# Reading the interface between a minibinder and a head-tail adaptor protein

The surface covered by this 79-residue helical minibinder belongs to a head-tail adaptor protein from Bacillota. It is built mostly from strands and loops, with exposed aromatic and aliphatic side chains and a few acidic ones.

Target sequence: MFVANIVPGQGFQEIQIKTKSTAKSDAGRVVNEGYKLTTKTFWGIVAEASQREKEEWKQNQHPITHTVVQYGAGVKAKATDYLVLPDGRRFYVQGVDNAGSLNVSMLYYVEERFDIK

Starting binder: SSKEQMERNYKKTLDNMLAVIKKNAKSKKERKKYEKIARKLIKKARKNPINLAARFVVAVKALKKSKDPLKDLFRLMSQ

The two are predicted to dock like this:
Amino acid sequence: MFVANIVPGQGFQEIQIKTKSTAKSDAGRVVNEGYKLTTKTFWGIVAEASQREKEEWKQNQHPITHTVVQYGAGVKAKATDYLVLPDGRRFYVQGVDNAGSLNVSMLYYVEERFDIK
Amino acid sequence: SSKEQMERNYKKTLDNMLAVIKKNAKSKKERKKYEKIARKLIKKARKNPINLAARFVVAVKALKKSKDPLKDLFRLMSQ
């Protein structure tokens, strides 16, 4: 039997994407301008990561707390983006997987963060 | 309420399975076959409540290395 721990709300939520804005300085150095909220949203399911998943990602120095399954083939987030839930919780994207190459659902490996500026 | 959340989960799960079928089915016969399975799954879940959203998360994770993801998705969702 396959059961995942789904966060409160027990299902699909409309999730927003925030992405890093960067520019180059006069010396050509990349300058971080902070995170910008995009107009991109998707419906997704947030679940706690399993202990095995947490261990695997921790070993690769990319700790995670949750996974997010994206419903539909629409907009896609990428590593270094943040996913923002309707309740305001924020999740940093550590990795992305195109589930079974179906090109319909994406799987995001994410860490909940409280320090987004 | 709990019932409204459950209905949203059923509808979104069904819509996603139908989208997967539309994208990946190789014939009209295969499409009709899997559409029937998907609708039967939802009907069964309503009669004996199952958190299909949770199953979908587990199934999607299992498909990472699948050689036939449409077949495997429906096999896993039907367990």

Structures and outcomes alike are computed rather than measured, with each substitution's effect inferred from a predicted complex.

At the start, binder helix 1 lies against target F12, W43, Y71 and the loop bearing L102 and V104. Helix 3 crosses target I45, T67 and V69 and reaches E53 and D97. Each candidate is made from, and compared with, the best binder so far, called the incumbent. Its substitutions carry forward only if it takes that place.

## 1. A19I/K61R

Binder A19, in helix 1, grazes target V104. Binder K61, in helix 3, forms a salt bridge with target E53, hydrogen-bonds to T67 and rests against L107.

The candidate scores far below the starting design. It has no reliable predicted placement, so no new contacts can be read. Either larger side chain might disturb the fit.

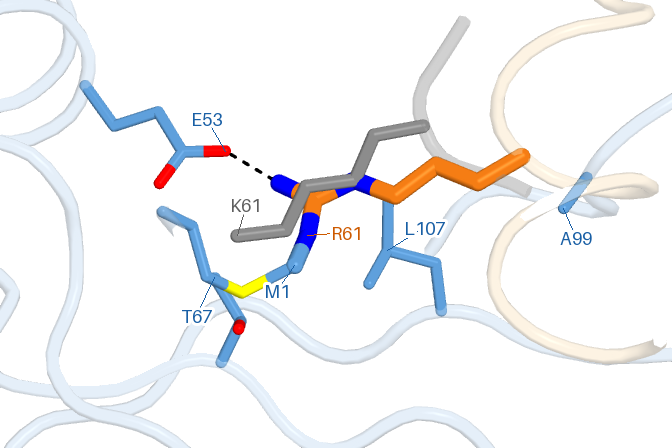
K61R near target E53, T67 and L107, with the old side chain gray, the new one orange and target residues blue. Dashes in these pictures mark polar contacts in a single prediction; the text goes by what most predictions agree on, which may be fewer bonds.

## 2. K23H/A54F

Binder K23, in helix 1, lies against target V104, while A54 in helix 3 touches target I6.

The predicted effect is neutral. Histidine keeps the V104 contact, but phenylalanine finds no lasting partner, so its extra hydrophobic surface appears to go unused.

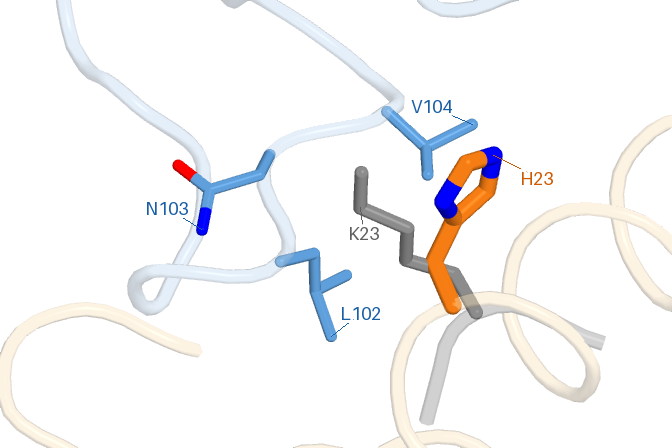
K23H beside target L102, N103 and V104.

## 3. K12M/V20I

Both substitutions lie in helix 1, where K12 contacts target F12 and W43, and V20 contacts target L102 and V104.

This pair scores far above the starting design and becomes the incumbent. Binder M12 keeps both aromatic partners and adds target Y71, while I20 touches only target V104. Elsewhere, binder R8 gains target W43 and binder P69 loses target G100. A flexible, uncharged methionine plausibly suits the aromatic cluster better than lysine, although the gain cannot be assigned to either substitution alone.

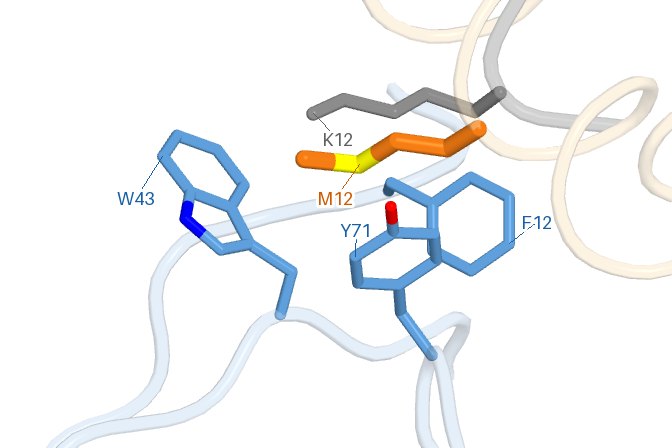
K12M among target F12, W43 and Y71.

## 4. D15Y/V57M

In helix 1, D15 leans on target Y71. In helix 3, V57 sits against target I6, I45 and V69.

The predicted effect is strongly negative. Binder Y15 still meets target Y71, and M57 spreads across target I45, A47, T67, V68 and V69. Touching more residues need not mean fitting better: methionine may be too long for this site, though the tyrosine could also contribute.

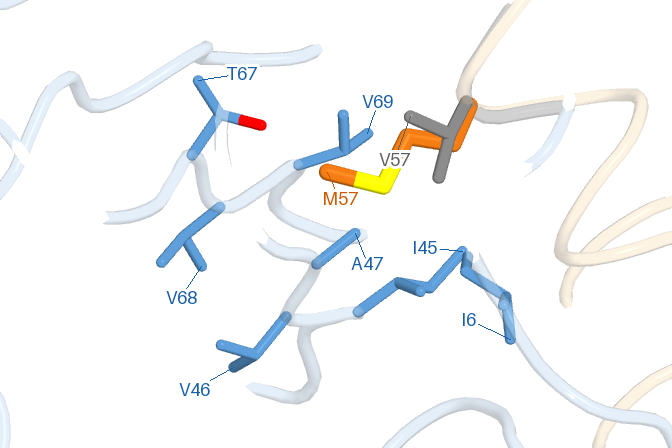
V57M with target I6, I45, A47, T67, V68 and V69.

## 5. Q5E/A54V

Binder Q5, early in helix 1, only brushes target G9 and Q10. Binder A54 contacts target I6 and P8.

The candidate scores level with the incumbent, which stays. Neither new side chain holds a contact, but binder T13 gains a hydrogen bond to target Y71 and binder A53 meets target F12. Small gains and losses may cancel.

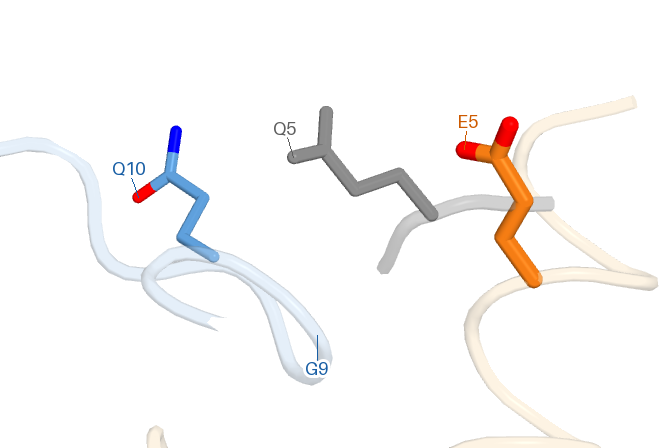
Q5E near target G9 and Q10.

## 6. V57E/K64R

Binder V57 occupies the hydrophobic patch of target I6, I45 and V69. Further along helix 3, K64 makes a salt bridge with target D97 and a hydrogen bond to Y109.

The result falls far below the incumbent. Binder R64 preserves both polar interactions, and E57 hydrogen-bonds to target T67 while touching V69. Binder A53 gains target F12, but K61 loses its packing against target E53. The likelier cost is placing a carboxylate in a hydrophobic site, where it must shed water.

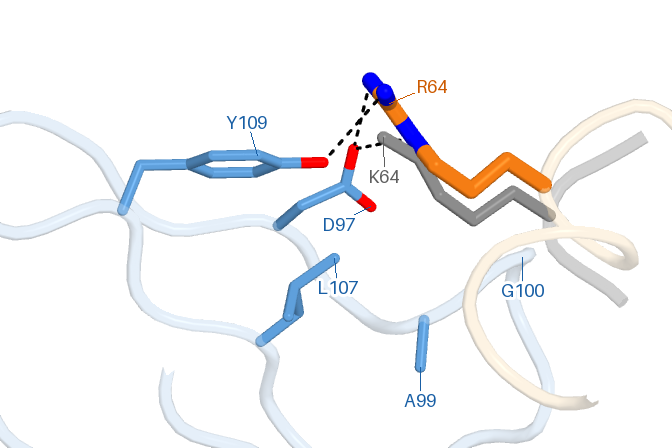
K64R with target D97, L107 and Y109.

## 7. D15E/I20V

Binder D15 touches target Y71, and binder I20, here returned to valine, touches target V104.

The predicted effect is negative. Glutamate makes no persistent contact, whereas valine reaches both target L102 and V104. Losing the Y71 contact may matter, as may giving up isoleucine's extra bulk, and the pair does not separate the two.

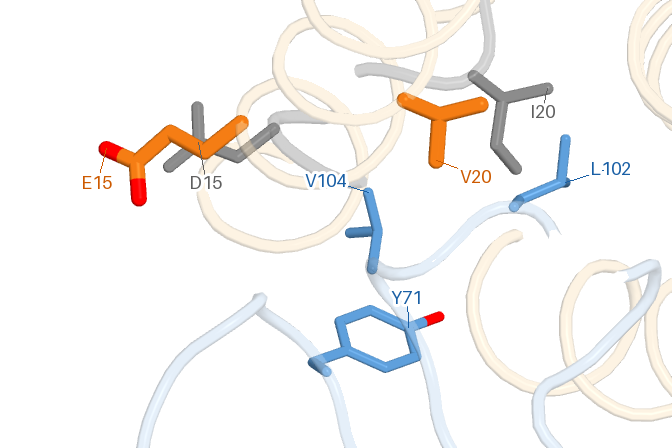
I20V and D15E with target Y71, L102 and V104.

## 8. K61Q/P69A

Binder K61 engages target E53, T67 and L107, while P69 in helix 4 rests on target L102.

This candidate scores far below the incumbent, and its position on the target is uncertain. Glutamine cannot form a salt bridge with target E53. Together with candidate 1, this casts suspicion on replacing K61, though both carry a second substitution.

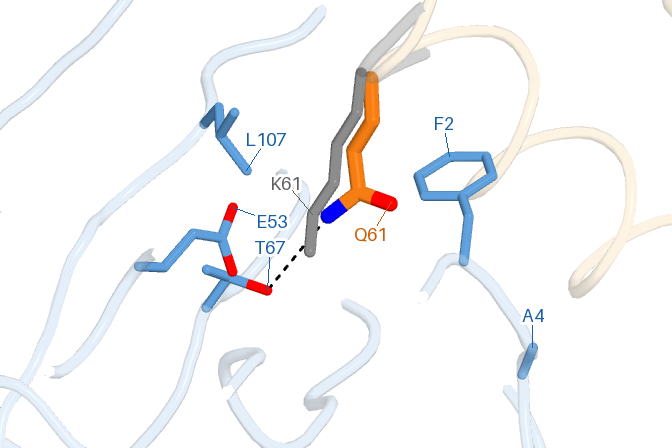
K61Q with target F2, A4, E53, T67 and L107.

## 9. A53D/K64W

Binder A53, in helix 3, sits just within reach of target G11 and I45. Binder K64 bonds with target D97 and Y109.

A large negative effect is predicted. Binder D53 hydrogen-bonds to the backbone of target G11 and presses against I45, while W64 touches target D97 without either of lysine's polar bonds. A charge beside hydrophobic I45 and a bulky ring at binder position 64 are both plausible costs.

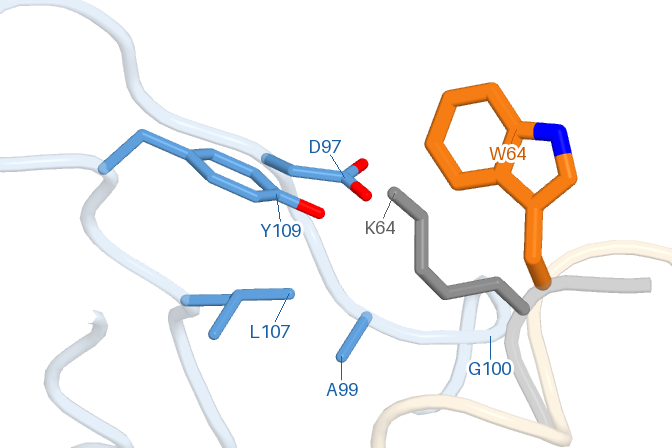
K64W near target D97, A99, L107 and Y109.

## 10. N9T/N16Q/K23W/K64I

In helix 1, N9, N16 and K23 hydrogen-bond to the target backbone at F12, G72 and L102, and touch target G11, Y71 and V104, respectively. Binder K64 pairs with target D97 and Y109.

The combination scores above the incumbent and replaces it. Binder T9 keeps asparagine's contacts, and Q16 adds a hydrogen bond to the backbone of target V104. Binder W23 bonds to the backbone of target S101 and lies on L102, while I64 trades its polar bonds for contact with target A99. Glutamine's longer reach may help by linking two target loops, but it is one change among four.

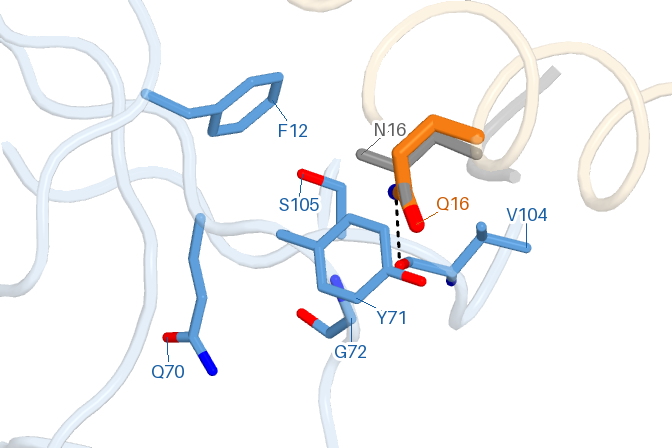
N16Q with target Y71, G72 and V104.

## 11. A19G/V58T

Binder A19 now rests on target V104, and V58 in helix 3 on target A4.

No appreciable change is predicted, so candidate 10 remains. Glycine scarcely reaches V104, while threonine hydrogen-bonds to the A4 backbone and binder T9 gains packing against target F12. These additions may offset the lost methyl group and glycine's low helix propensity.

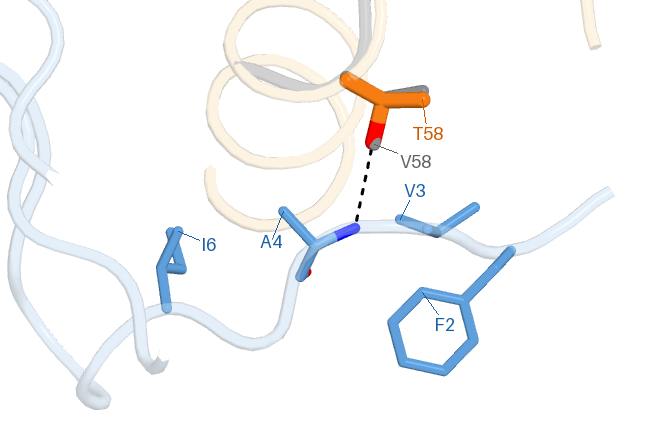
V58T beside target F2, V3, A4 and I6.

## 12. M12Y/A54V

Binder M12 nestles among target F12, W43 and Y71, and binder A54 touches target P8.

The candidate scores below the incumbent. Tyrosine keeps the same aromatic partners and valine has no stable contact, while binder Q5 and T9 gain contacts with target G9 and F12. These contacts do not explain the drop. Since A54V is tolerated in candidate 5, the rigid tyrosine may fit less well than methionine.

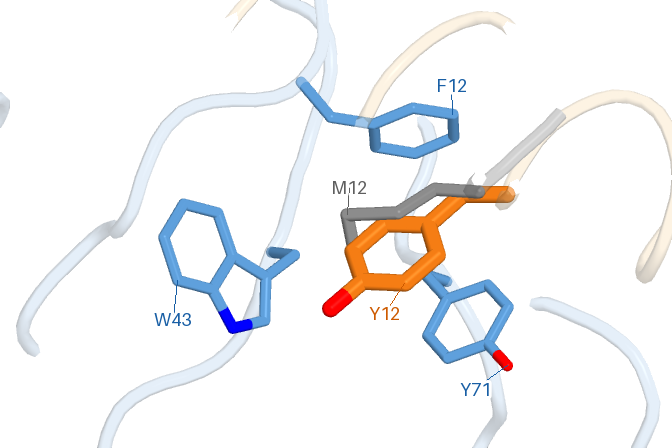
M12Y among target F12, W43 and Y71.

## 13. T9N/W23K

Two starting residues return. Binder T9 touches target G11 and bonds to the F12 backbone, while binder W23 engages target S101 and L102.

The predicted effect is positive, making this the incumbent, with Q16 and I64 retained. Binder N9 hydrogen-bonds to the backbones of target Q10 and F12. Binder K23 recovers its bond to the target L102 backbone and its contact with V104, and binder A54 regains target I6. Both restored side chains seem well suited to exposed loop backbone, though either could account for the gain.

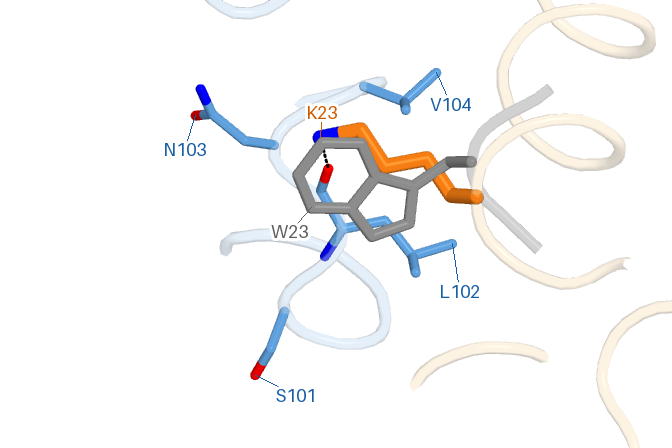
W23K along target S101, L102, N103 and V104.

## 14. I64K/P69A

Binder I64 lies against target D97, and binder P69 no longer has a regular partner.

The candidate roughly ties with the incumbent and is set aside. Lysine touches target D97 and L107 and hydrogen-bonds to Y109, while alanine stays clear of the target. Binder V58 and L63 gain target A4 and A99, respectively. The tolerance of P69A here points further to K61Q as the problem in candidate 8.

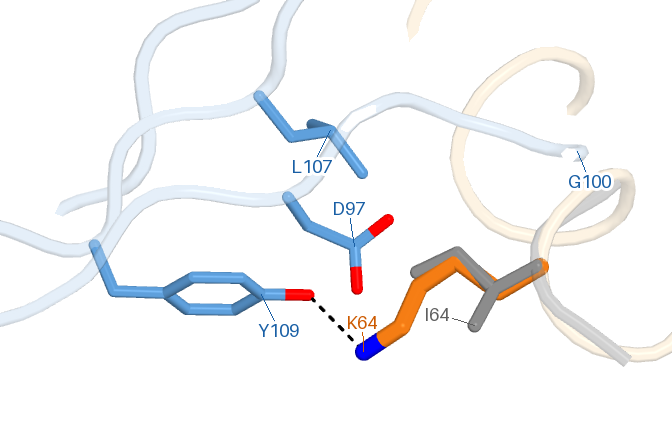
I64K with target D97, G100, L107 and Y109.

## 15. K43E/I64K

Binder K43, in helix 2, has no consistent target contact, and binder I64 touches target D97.

The predicted effect is again neutral. Binder E43 remains unengaged, while K64 restores the salt bridge to target D97 and the hydrogen bond to Y109. Binder N9, V57 and V58 lose contacts with target Q10, A4 and V3, respectively. The salt bridge may only repay those losses and the cost of removing water from its charges.

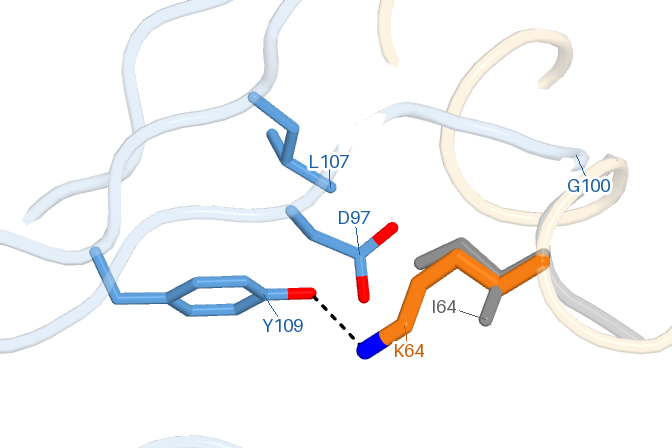
I64K beside target D97, L107 and Y109.

## 16. V58S/P69A

Binder V58 touches target V3, while binder P69 makes no sustained contact.

This pair scores about even with the incumbent, which is kept. Neither new residue holds on to the target, suggesting that the contact at binder position 58 is dispensable.

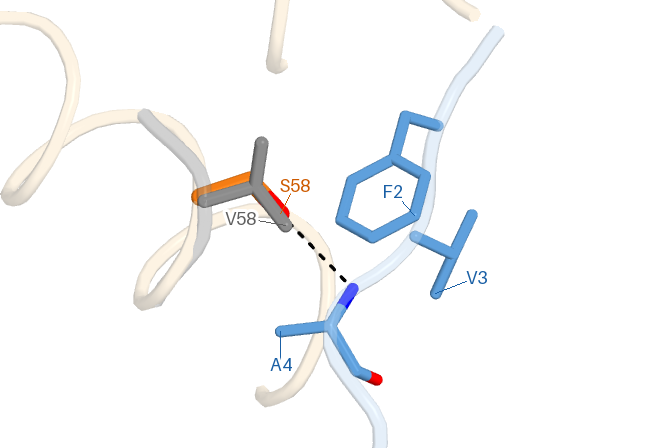
V58S near target F2, V3 and A4.

## 17. R55W/K61M

Binder R55, in helix 3, skims target V3. Binder K61 maintains its network with target E53, T67 and L107.

The predicted effect is strongly negative, and no dependable binding arrangement emerges. Methionine resembles lysine's nonpolar stem but lacks its charged tip. The tryptophan may contribute, yet the result matches the other candidates that replace K61.

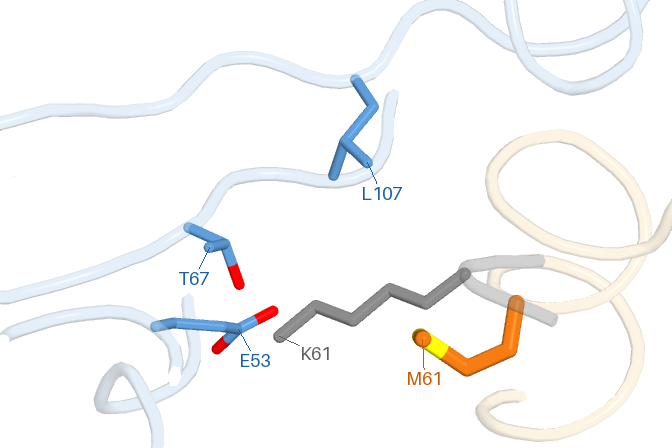
K61M, with the variant laid onto the earlier design's pose, beside target E53, T67 and L107.

## What this target wants from a binder

The best design is candidate 13, which carries K12M/N16Q/V20I/K64I. It scores far above the start and has a confidently predicted interface.

Final binder: SSKEQMERNYKMTLDQMLAIIKKNAKSKKERKKYEKIARKLIKKARKNPINLAARFVVAVKALIKSKDPLKDLFRLMSQ

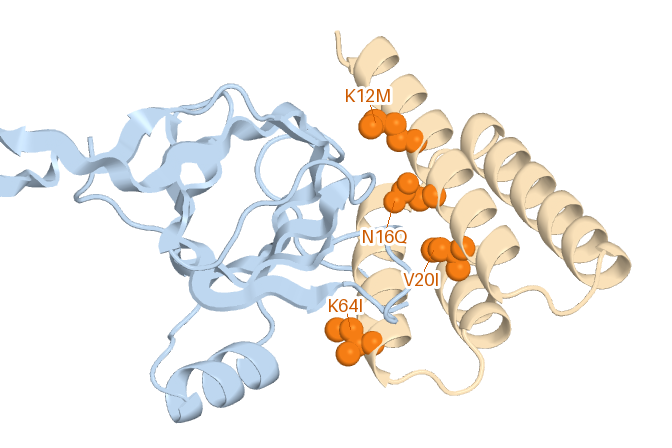
The whole final complex, with the target pale blue, the binder pale orange and side chains that differ from the start as orange spheres.

On binder helix 1, the predictions favor flexible, hydrophobic M12 against target F12, W43 and Y71, and aliphatic I20 against target L102 and V104. Around them, binder N9, Q16 and K23 supply hydrogen bonds to the target backbone, and D15 bonds to target Y71. These preferences come from combined substitutions, so their individual weights are uncertain.

On helix 3, they favor compact, nonpolar A53 and V57 by target I45, with binder F56 and V60 covering target V69. They also favor lysine at binder position 61, reaching target E53 and T67. Candidates with arginine, glutamine or methionine there all lose a reliable placement.

Binder positions 54, 58 and 69 appear permissive, and position 64 accepts isoleucine or lysine. The predictions argue against replacing K61, putting an acid at binder position 53 or 57, lengthening the side chain at 15 or 57, or exchanging M12 for tyrosine.